# Exploring mutations in a nanobody against a DUF4406 protein

The target was a bacterial DUF4406 domain-containing protein, possibly a single domain of the full protein.

Target sequence: MRVLDKLVYICHQYGGEDENKKRVTNLVKNLVQAYPNYCFLSPIHATGFFYHDISYERGMEHCLTLLDLCDEMWLFGNKSMSKGCMIEKDYCERYKIPVVDRGEYIE

Starting nanobody (VHH) sequence: QVQLQESGGGLVQPGGSLRLSCAASGSSISDYAMGWYRQPPGKQREWVATIFSKGLPFYADSVKGRFAISRDNAKNTVYLQMNDLKPEDTAVYYCNANRTGRESWGQGTQVTVSS

Predicted structure:
């Protein structure tokens, strides 16, 4: 049983960049206000602080493990997807996790 | 340090198939994320597929359902099976090995899909 209706995974480029973390921070602040019945999970905020301490593959394993817990994934950012986002999208398609393109959000 | 050599490229008609091989030497690939990238004529190199050290594969949208990446750690080799090839798959294909942020690249193998 969940207190909120959905757990939504935020797919956004990161690459260890503080600017991307700031963009997702502002994005999620807006999302929690717009969707009061949804919980948003930012893998950047959950795993980003050890991005440089482990390999890229191990970092992605953490992100995909979190994604497995989510009801769906929302895609944010520019038209050109990072490798990490492409891996997450392929994972969702293989394991039937719905993907929602939210390209209309800029911040 | 791992050294990579691609093979299996060539000229093929649309709808055809090719199997690329990437033989590794110098180190075992068992702990590496292995991948394939390609560089189409006049374009930047783009990601094609990755297979994690534990065997999970991932694909770019443009090749999903048509390409299959696999690894044989006993032979220290990674493969890319390419089916239903299209002219837009024409590129130099590069094998990549990644461990802890250190990347190694092969010299590439040419794949040309033309009628």
């Amino acid at each position: 049983m969940r207190v909120l209706d959905k757990l939504v995974y935020i797919c956004h480029q990161y690459g260890g960049e503080d600017e991307n973390k700031k963009r997702v921070t502002n994005l999620v602040k807006n999302l929690v206000q717009a969707y009061p019945n949804y919980c948003f999970l930012s893998p950047i905020h959950a795993t980003g602080f050890f991005y440089h301490d482990i390999s890229y593959e191990r970092g992605m394993e953490h992100c995909l493990t979190l994604l497995d817990l989510c009801d769906e994934m929302w895609l944010f950012g520019n038209k050109s997807m990072s490798k990490g986002c492409m891996i997450e999208k392929d994972y969702c398609e293989r394991y039937k996790i719905p993907v929602v393109d939210r390209g209309e959000y800029i911040e | 340090q791992v050294q990579l050599q691609e093979s299996g490229g060539g000229l093929v008609q649309p709808g055809g198939s090719l199997r690329l091989s990437c033989a590794a030497s110098g180190s075992s690939i068992s702990d590496y994320a292995m991948g394939w990238y390609r560089q189409p004529p006049g374009k930047q190199r783009e990601w094609v597929a990755t297979i994690f050290s534990k065997g999970l594969p991932f694909y770019a949208d443009s090749v999903k359902g048509r390409f299959a990446i696999s690894r044989d750690n006993a032979k220290n080799t990674v493969y890319l099976q390419m089916n239903d090839l299209k002219p837009e798959d024409t590129a130099v294909y590069y094998c990549n090995a990644n461990r802890t942020g250190r990347e190694s690249w092969g010299q590439g193998t040419q794949v040309t899909v033309s009628s």

The site was mostly helical and drew on two stretches of the target, Tyr51 to Leu64 and Lys83 to Arg94. It mixed hydrophobic residues, such as Met60 and Ile87, with charged ones, such as Glu57 and Asp90. Numbering is sequential along each chain and does not follow an antibody scheme.

All structures and binding outcomes here were computed, not measured. A script chose the mutations, and each candidate was built from and compared with the running best, initially the starting nanobody.

## Candidate 1

For this binder, mutating Phe52 to Tyr and Ser53 to Gly was predicted to hinder binding severely. In CDR2, Phe52 had rested against target Glu57, Met60 and Glu61, while Ser53 had hydrogen-bonded to Glu57 through both backbone and side chain. The candidate could not be placed reliably. Adding a hydroxyl to the ring or removing the serine's may have been responsible, and neither mutation was kept.

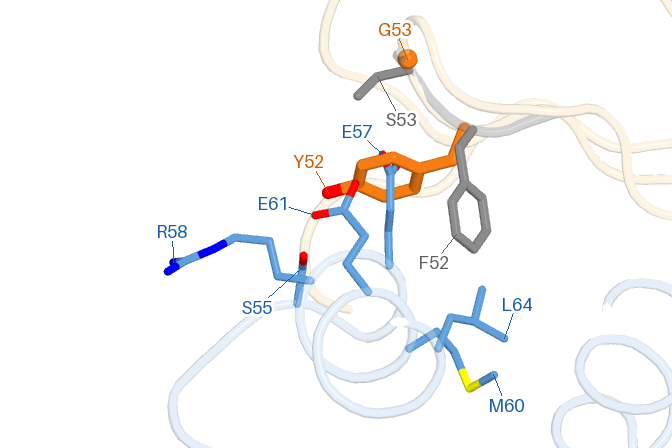
Phe52 to Tyr and Ser53 to Gly overlaid on the earlier pose, with old side chains gray, new ones orange and target residues, including Glu57, Met60 and Glu61, blue. The close-ups each come from a single predicted structure, whose polar contacts are dashed; only those that persist from model to model count as bonds in the text.

## Candidate 2

Lys54 to Arg with Gly101 to Trp had essentially no effect on predicted binding. In CDR2, arginine preserved the lysine's salt bridge to target Glu61 and added packing against it. In CDR3, where glycine had made no consistent contact, tryptophan only grazed target His52. The starting nanobody remained the running best.

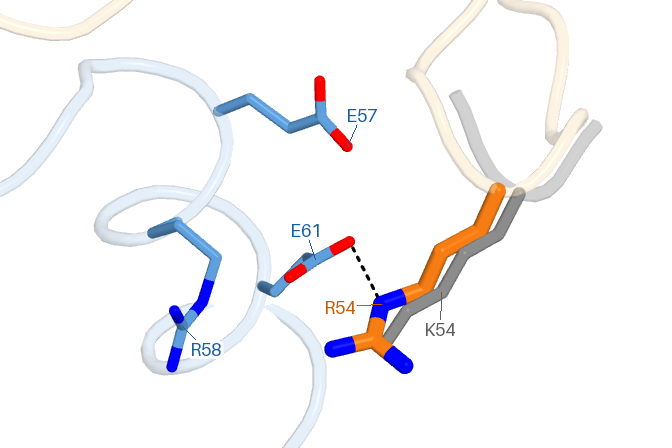
Lys54 to Arg beside target Glu57, Arg58 and Glu61.

## Candidate 3

With Phe58 to Leu and Tyr59 to Phe, modelled binding deteriorated sharply versus the running best. In CDR2, Phe58 had covered target Leu64, Ile87 and Tyr91, and the Tyr59 backbone had hydrogen-bonded to target Asp90. No dependable pose emerged. Leucine may have covered that hydrophobic patch less well than a flat ring, though its effect was not isolated. Both mutations were dropped.

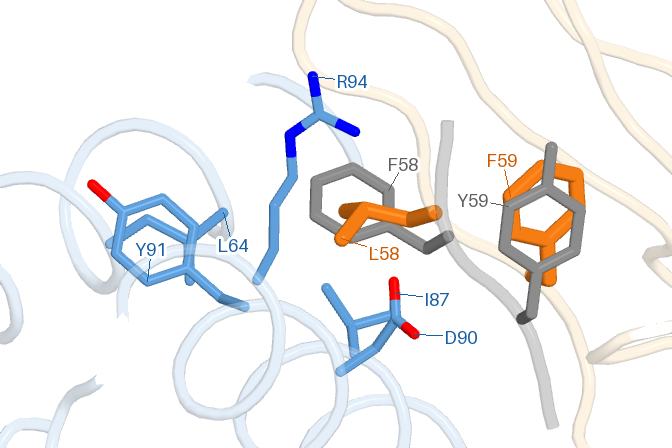
Phe58 to Leu and Tyr59 to Phe near target Leu64, Ile87, Asp90 and Tyr91.

## Candidate 4

For this binder, Tyr32 to Asn with Ser53 to Asn greatly hindered predicted binding. Tyr32, in CDR1, had only brushed target Glu57, the hydrogen-bond partner of the binder's Ser53. Asparagine can form hydrogen bonds too, but its longer reach may not have suited the serine's place. The pose was too uncertain to tell, and the pair was discarded.

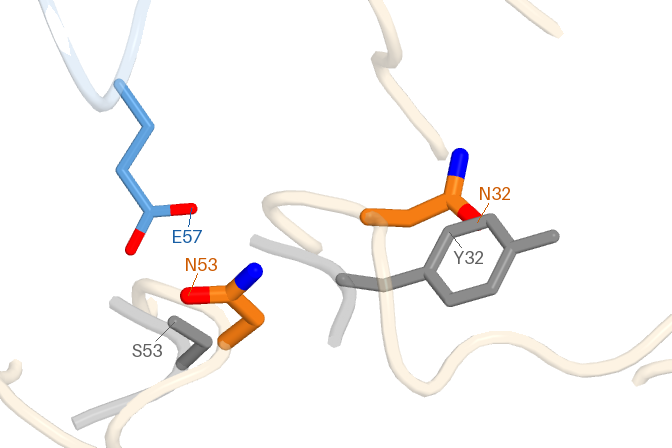
Tyr32 to Asn and Ser53 to Asn around target Glu57.

## Candidate 5

Pro57 to Tyr with Gly101 to Trp improved predicted binding. Tyr57, in CDR2, retained the backbone hydrogen bond to target Arg94 and now also lay against that residue, a pairing that generally suits aromatic rings. Trp101 again skimmed target His52, and the binder's Lys54 gained packing against target Glu61.

The Arg94 contact offered a plausible explanation, although neither mutation was tested alone. Both were carried forward in the new running best.

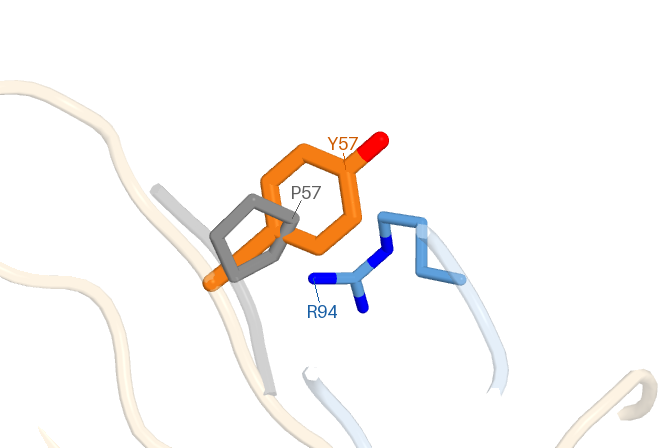
Pro57 to Tyr beside target Arg94.

## Candidate 6

With Phe52 to His and Arg99 to Gln, computed binding fell far below the running best. Arg99, in CDR3, had lacked a stable target contact, whereas Phe52 had leaned on target Glu57, Met60 and Glu61. The smaller, more polar histidine may have packed poorly, but there was no reliable pose to check. Neither mutation was retained.

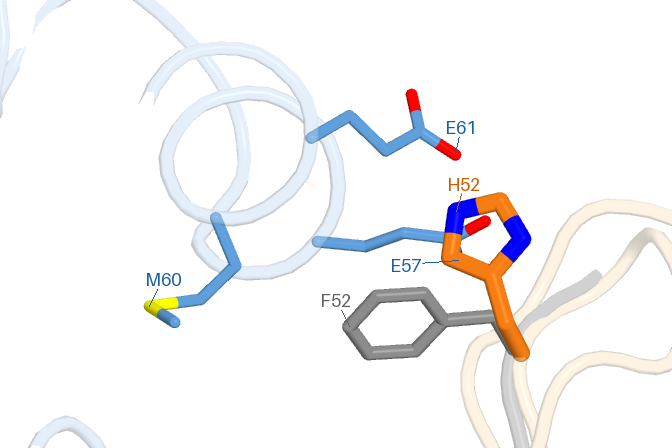
Phe52 to His overlaid on the earlier pose, with target Glu57, Met60 and Glu61.

## Candidate 7

For this binder, Ala33 to Glu with Lys54 to Arg was predicted to help binding. In CDR1, alanine had simply rested against target Glu57. Glu33 made a backbone hydrogen bond to that residue and a salt bridge to target Lys83. Arg54 kept the salt bridge to target Glu61, but lost the lysine's packing and sat near the like-charged target Arg58.

Pairing an acid with Lys83 may have driven the gain, though the two mutations were not separated. Both joined the running best, in which Trp101 also lay against target Tyr51 and Tyr56 and hydrogen-bonded to the backbone of target Ile54.

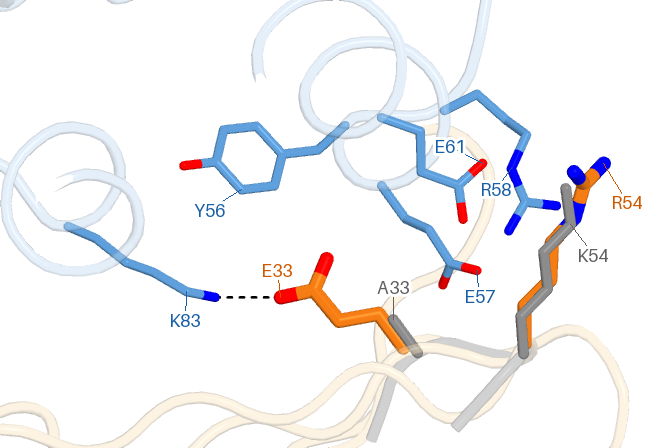
Ala33 to Glu and Lys54 to Arg among target Glu57, Arg58, Glu61 and Lys83.

## Candidate 8

Phe58 to Trp with Thr100 to Ile greatly weakened predicted binding. Trp58 kept the phenylalanine's partners and also reached target Asp90 and Arg94. In CDR3, Ile100 turned a glancing contact with target Ser55 into packing along target Asp53, Ile54 and Ser55. The binder's Thr50 gained a hydrogen bond to target Lys83.

However, Arg54 lost its salt bridge to target Glu61, and Trp101 lost its contacts with target Tyr51 and Ile54. The added bulk may have shifted the binder away from more valuable interactions. The pair was dropped.

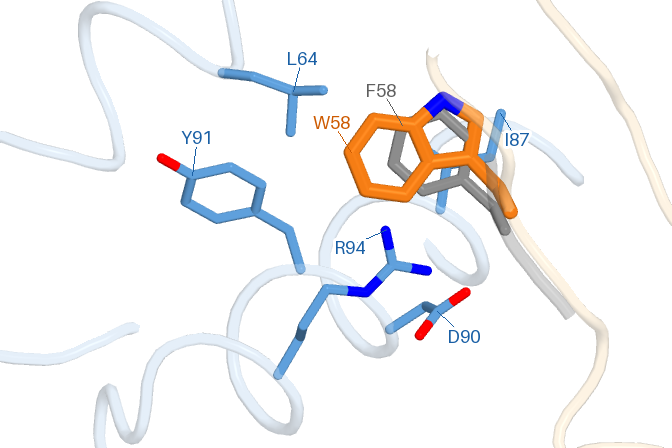
Phe58 to Trp with target Leu64, Ile87, Asp90, Tyr91 and Arg94.

## Candidate 9

With Phe52 to Asp and Tyr59 to Arg, modelled binding deteriorated steeply versus the running best, which stayed in place. The candidate had no trustworthy pose. Aspartate removed the ring that had met target Glu57, Met60 and Glu61, and its charge may have repelled those glutamates. The contribution of Arg59, at the position that had bonded to target Asp90, remained unknown.

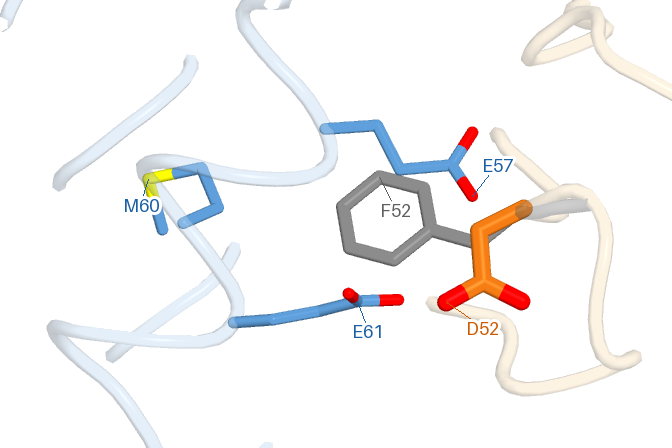
Phe52 to Asp overlaid on the earlier pose, with target Glu57, Met60 and Glu61.

## Candidate 10

For this binder, Thr50 to Asp with Tyr57 to His was predicted to be roughly binding-neutral. In CDR2, Asp50 replaced a faint contact with target Lys83 with packing and a salt bridge, while the binder's Glu33 gained contact with target Tyr56. His57 kept the backbone hydrogen bond to target Arg94 but no longer packed against it. Gains and losses may have cancelled, and the running best was unchanged.

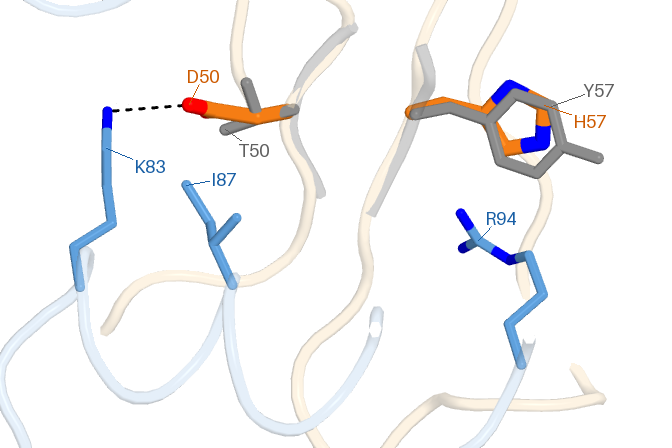
Thr50 to Asp and Tyr57 to His near target Lys83, Ile87 and Arg94.

## Candidate 11

Arg54 to Tyr with Tyr59 to Asp severely weakened computed binding. Tyr54 lay against target Glu57 and Glu61, but offered Glu61 a hydrogen bond in place of a salt bridge. Asp59 lost the backbone hydrogen bond to target Asp90 and brought a like charge close to it. The binder's Phe58 gained contact with Asp90, while its Phe52 lost contact with Glu61. Poorer charge matching was a likely cause, and both mutations were discarded.

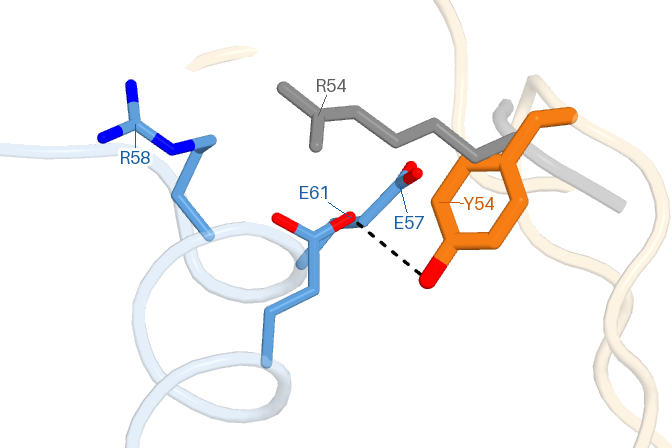
Arg54 to Tyr beside target Glu57, Arg58 and Glu61.

## Candidate 12

With Tyr59 to Asp and Thr100 to Ser, predicted binding deteriorated versus the running best. Serine, like threonine, hardly met target Ser55. Asp59 again exchanged the backbone hydrogen bond for a like charge near target Asp90. Its presence in two losing candidates suggested repulsion between the acids, although the loss was smaller here. Neither mutation was kept.

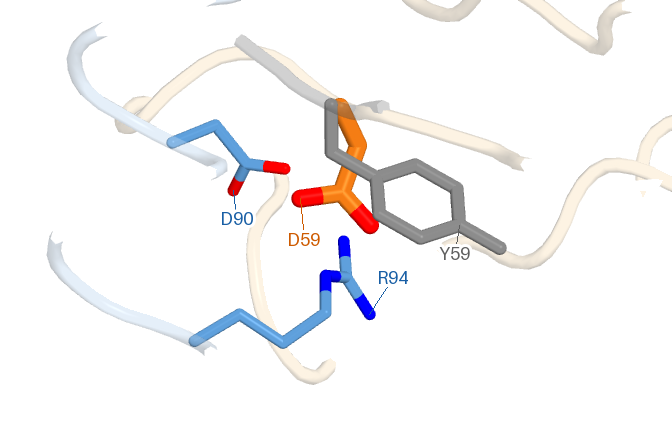
Tyr59 to Asp near target Asp90 and Arg94.

## Candidate 13

For this binder, Ser53 to Asn with Tyr59 to Trp was expected to hinder binding greatly. The original residues had hydrogen-bonded to target Glu57 and Asp90, respectively, and the candidate could not be positioned with confidence. Asn53 had also appeared in candidate 4, hinting that the compact serine fitted better, though each time a second mutation was present. The running best stood.

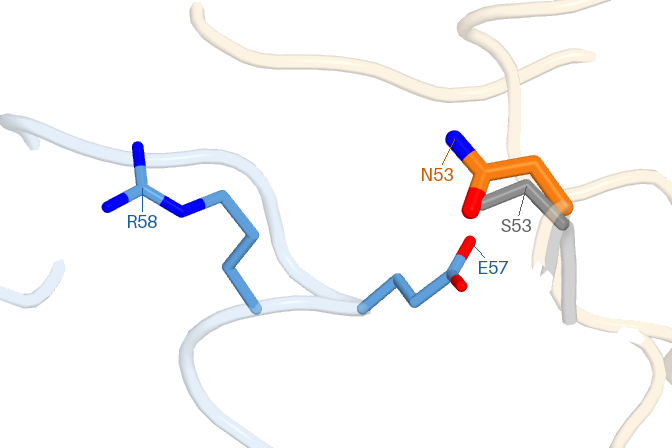
Ser53 to Asn beside target Glu57 and Arg58.

## Candidate 14

Tyr57 to Asn with Phe58 to Tyr sharply weakened modelled binding. Asn57 retained the backbone hydrogen bond to target Arg94 but gave up the packing. Tyr58 still met target Ile87 and Tyr91, but exchanged target Leu64 for Asp90, perhaps because its hydroxyl suited the hydrophobic patch poorly. Elsewhere, the binder's Thr50 settled against target Lys83 and its Phe52 lost contact with target Glu61. The pair was not carried forward.

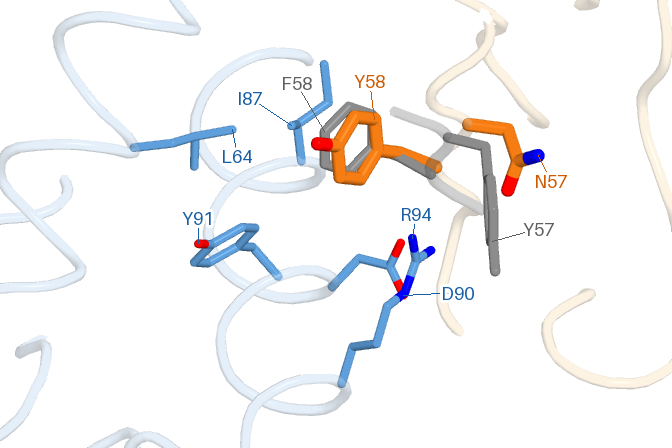
Tyr57 to Asn and Phe58 to Tyr with target Leu64, Ile87, Asp90, Tyr91 and Arg94.

## Candidate 15

With Glu33 to Met and Phe58 to Asn, computed binding dropped far below the running best. Methionine could not reproduce the salt bridge to target Lys83, and a small, polar asparagine seemed ill-suited to target Leu64, Ile87 and Tyr91. Without a credible pose, both explanations remained inferences. The mutations were set aside.

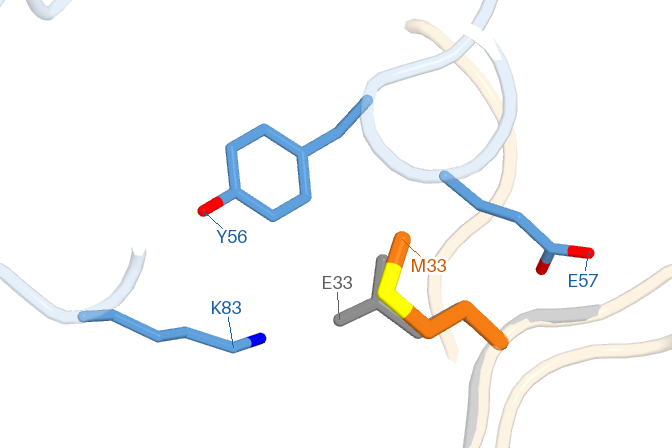
Glu33 to Met overlaid on the earlier pose, with target Tyr56, Glu57 and Lys83.

## Candidate 16

For this binder, Phe58 to Ile with Tyr59 to His strongly hindered predicted binding, and the pose was unresolved. Isoleucine was still hydrophobic, but its branched shape may not have replaced the ring against target Leu64, Ile87 and Tyr91. His59 may also have disturbed the backbone hydrogen bond to target Asp90. Neither was adopted.

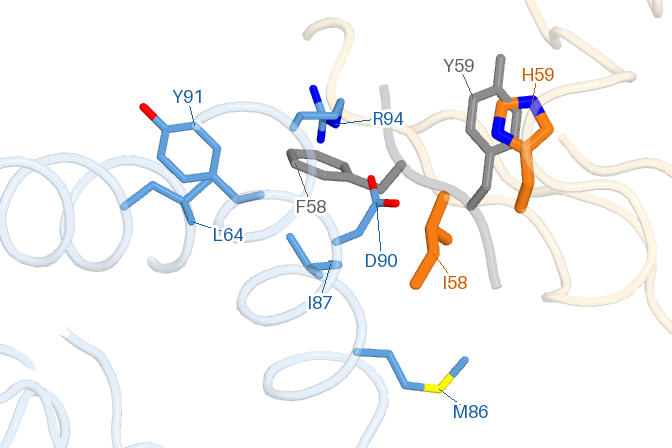
Phe58 to Ile and Tyr59 to His near target Leu64, Ile87, Asp90 and Tyr91.

## The resulting design

Candidate 7 was the overall best, carrying Ala33 to Glu, Lys54 to Arg, Pro57 to Tyr and Gly101 to Trp. Its predicted binding was far better than the starting nanobody's, and its interface was modelled with moderate confidence.

Final sequence: QVQLQESGGGLVQPGGSLRLSCAASGSSISDYEMGWYRQPPGKQREWVATIFSRGLYFYADSVKGRFAISRDNAKNTVYLQMNDLKPEDTAVYYCNANRTWRESWGQGTQVTVSS

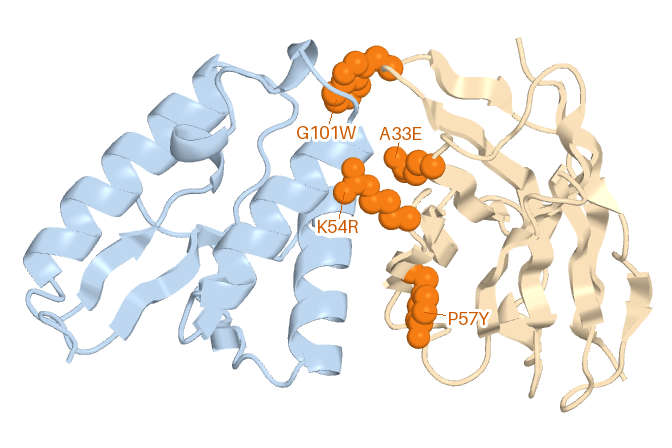
The final complex, with the target pale blue, the binder pale orange and side chains that differ from the start as orange spheres.

## What this target wants from a binder

Because mutations came in pairs, preferences at single positions remained inferences. The predictions favored an interface centered on CDR2, with Phe52 against target Glu57, Met60 and Glu61, and Phe58 against target Leu64, Ile87 and Tyr91. They also favored a small hydrogen-bonding serine at position 53 and tyrosine at 59. Every candidate that altered any of these four positions fared worse.

Around that core, the predictions favored an acid at binder position 33 for target Lys83, a positive side chain at 54 for target Glu61, tyrosine at 57 for target Arg94, and tryptophan at 101 near target Tyr51 and Tyr56. The unmutated framework also took part: Tyr37 hydrogen-bonded to target Lys83, Trp47 covered target Lys83, Met86 and Ile87, Asp61 paired with target Lys89, and Lys64 paired with target Asp90 and Glu93.

The predictions argued against acids at binder positions 52 and 59, which faced acidic target residues, against even modest changes to either core phenylalanine, and against bulk that added contacts at the cost of existing salt bridges and hydrogen bonds.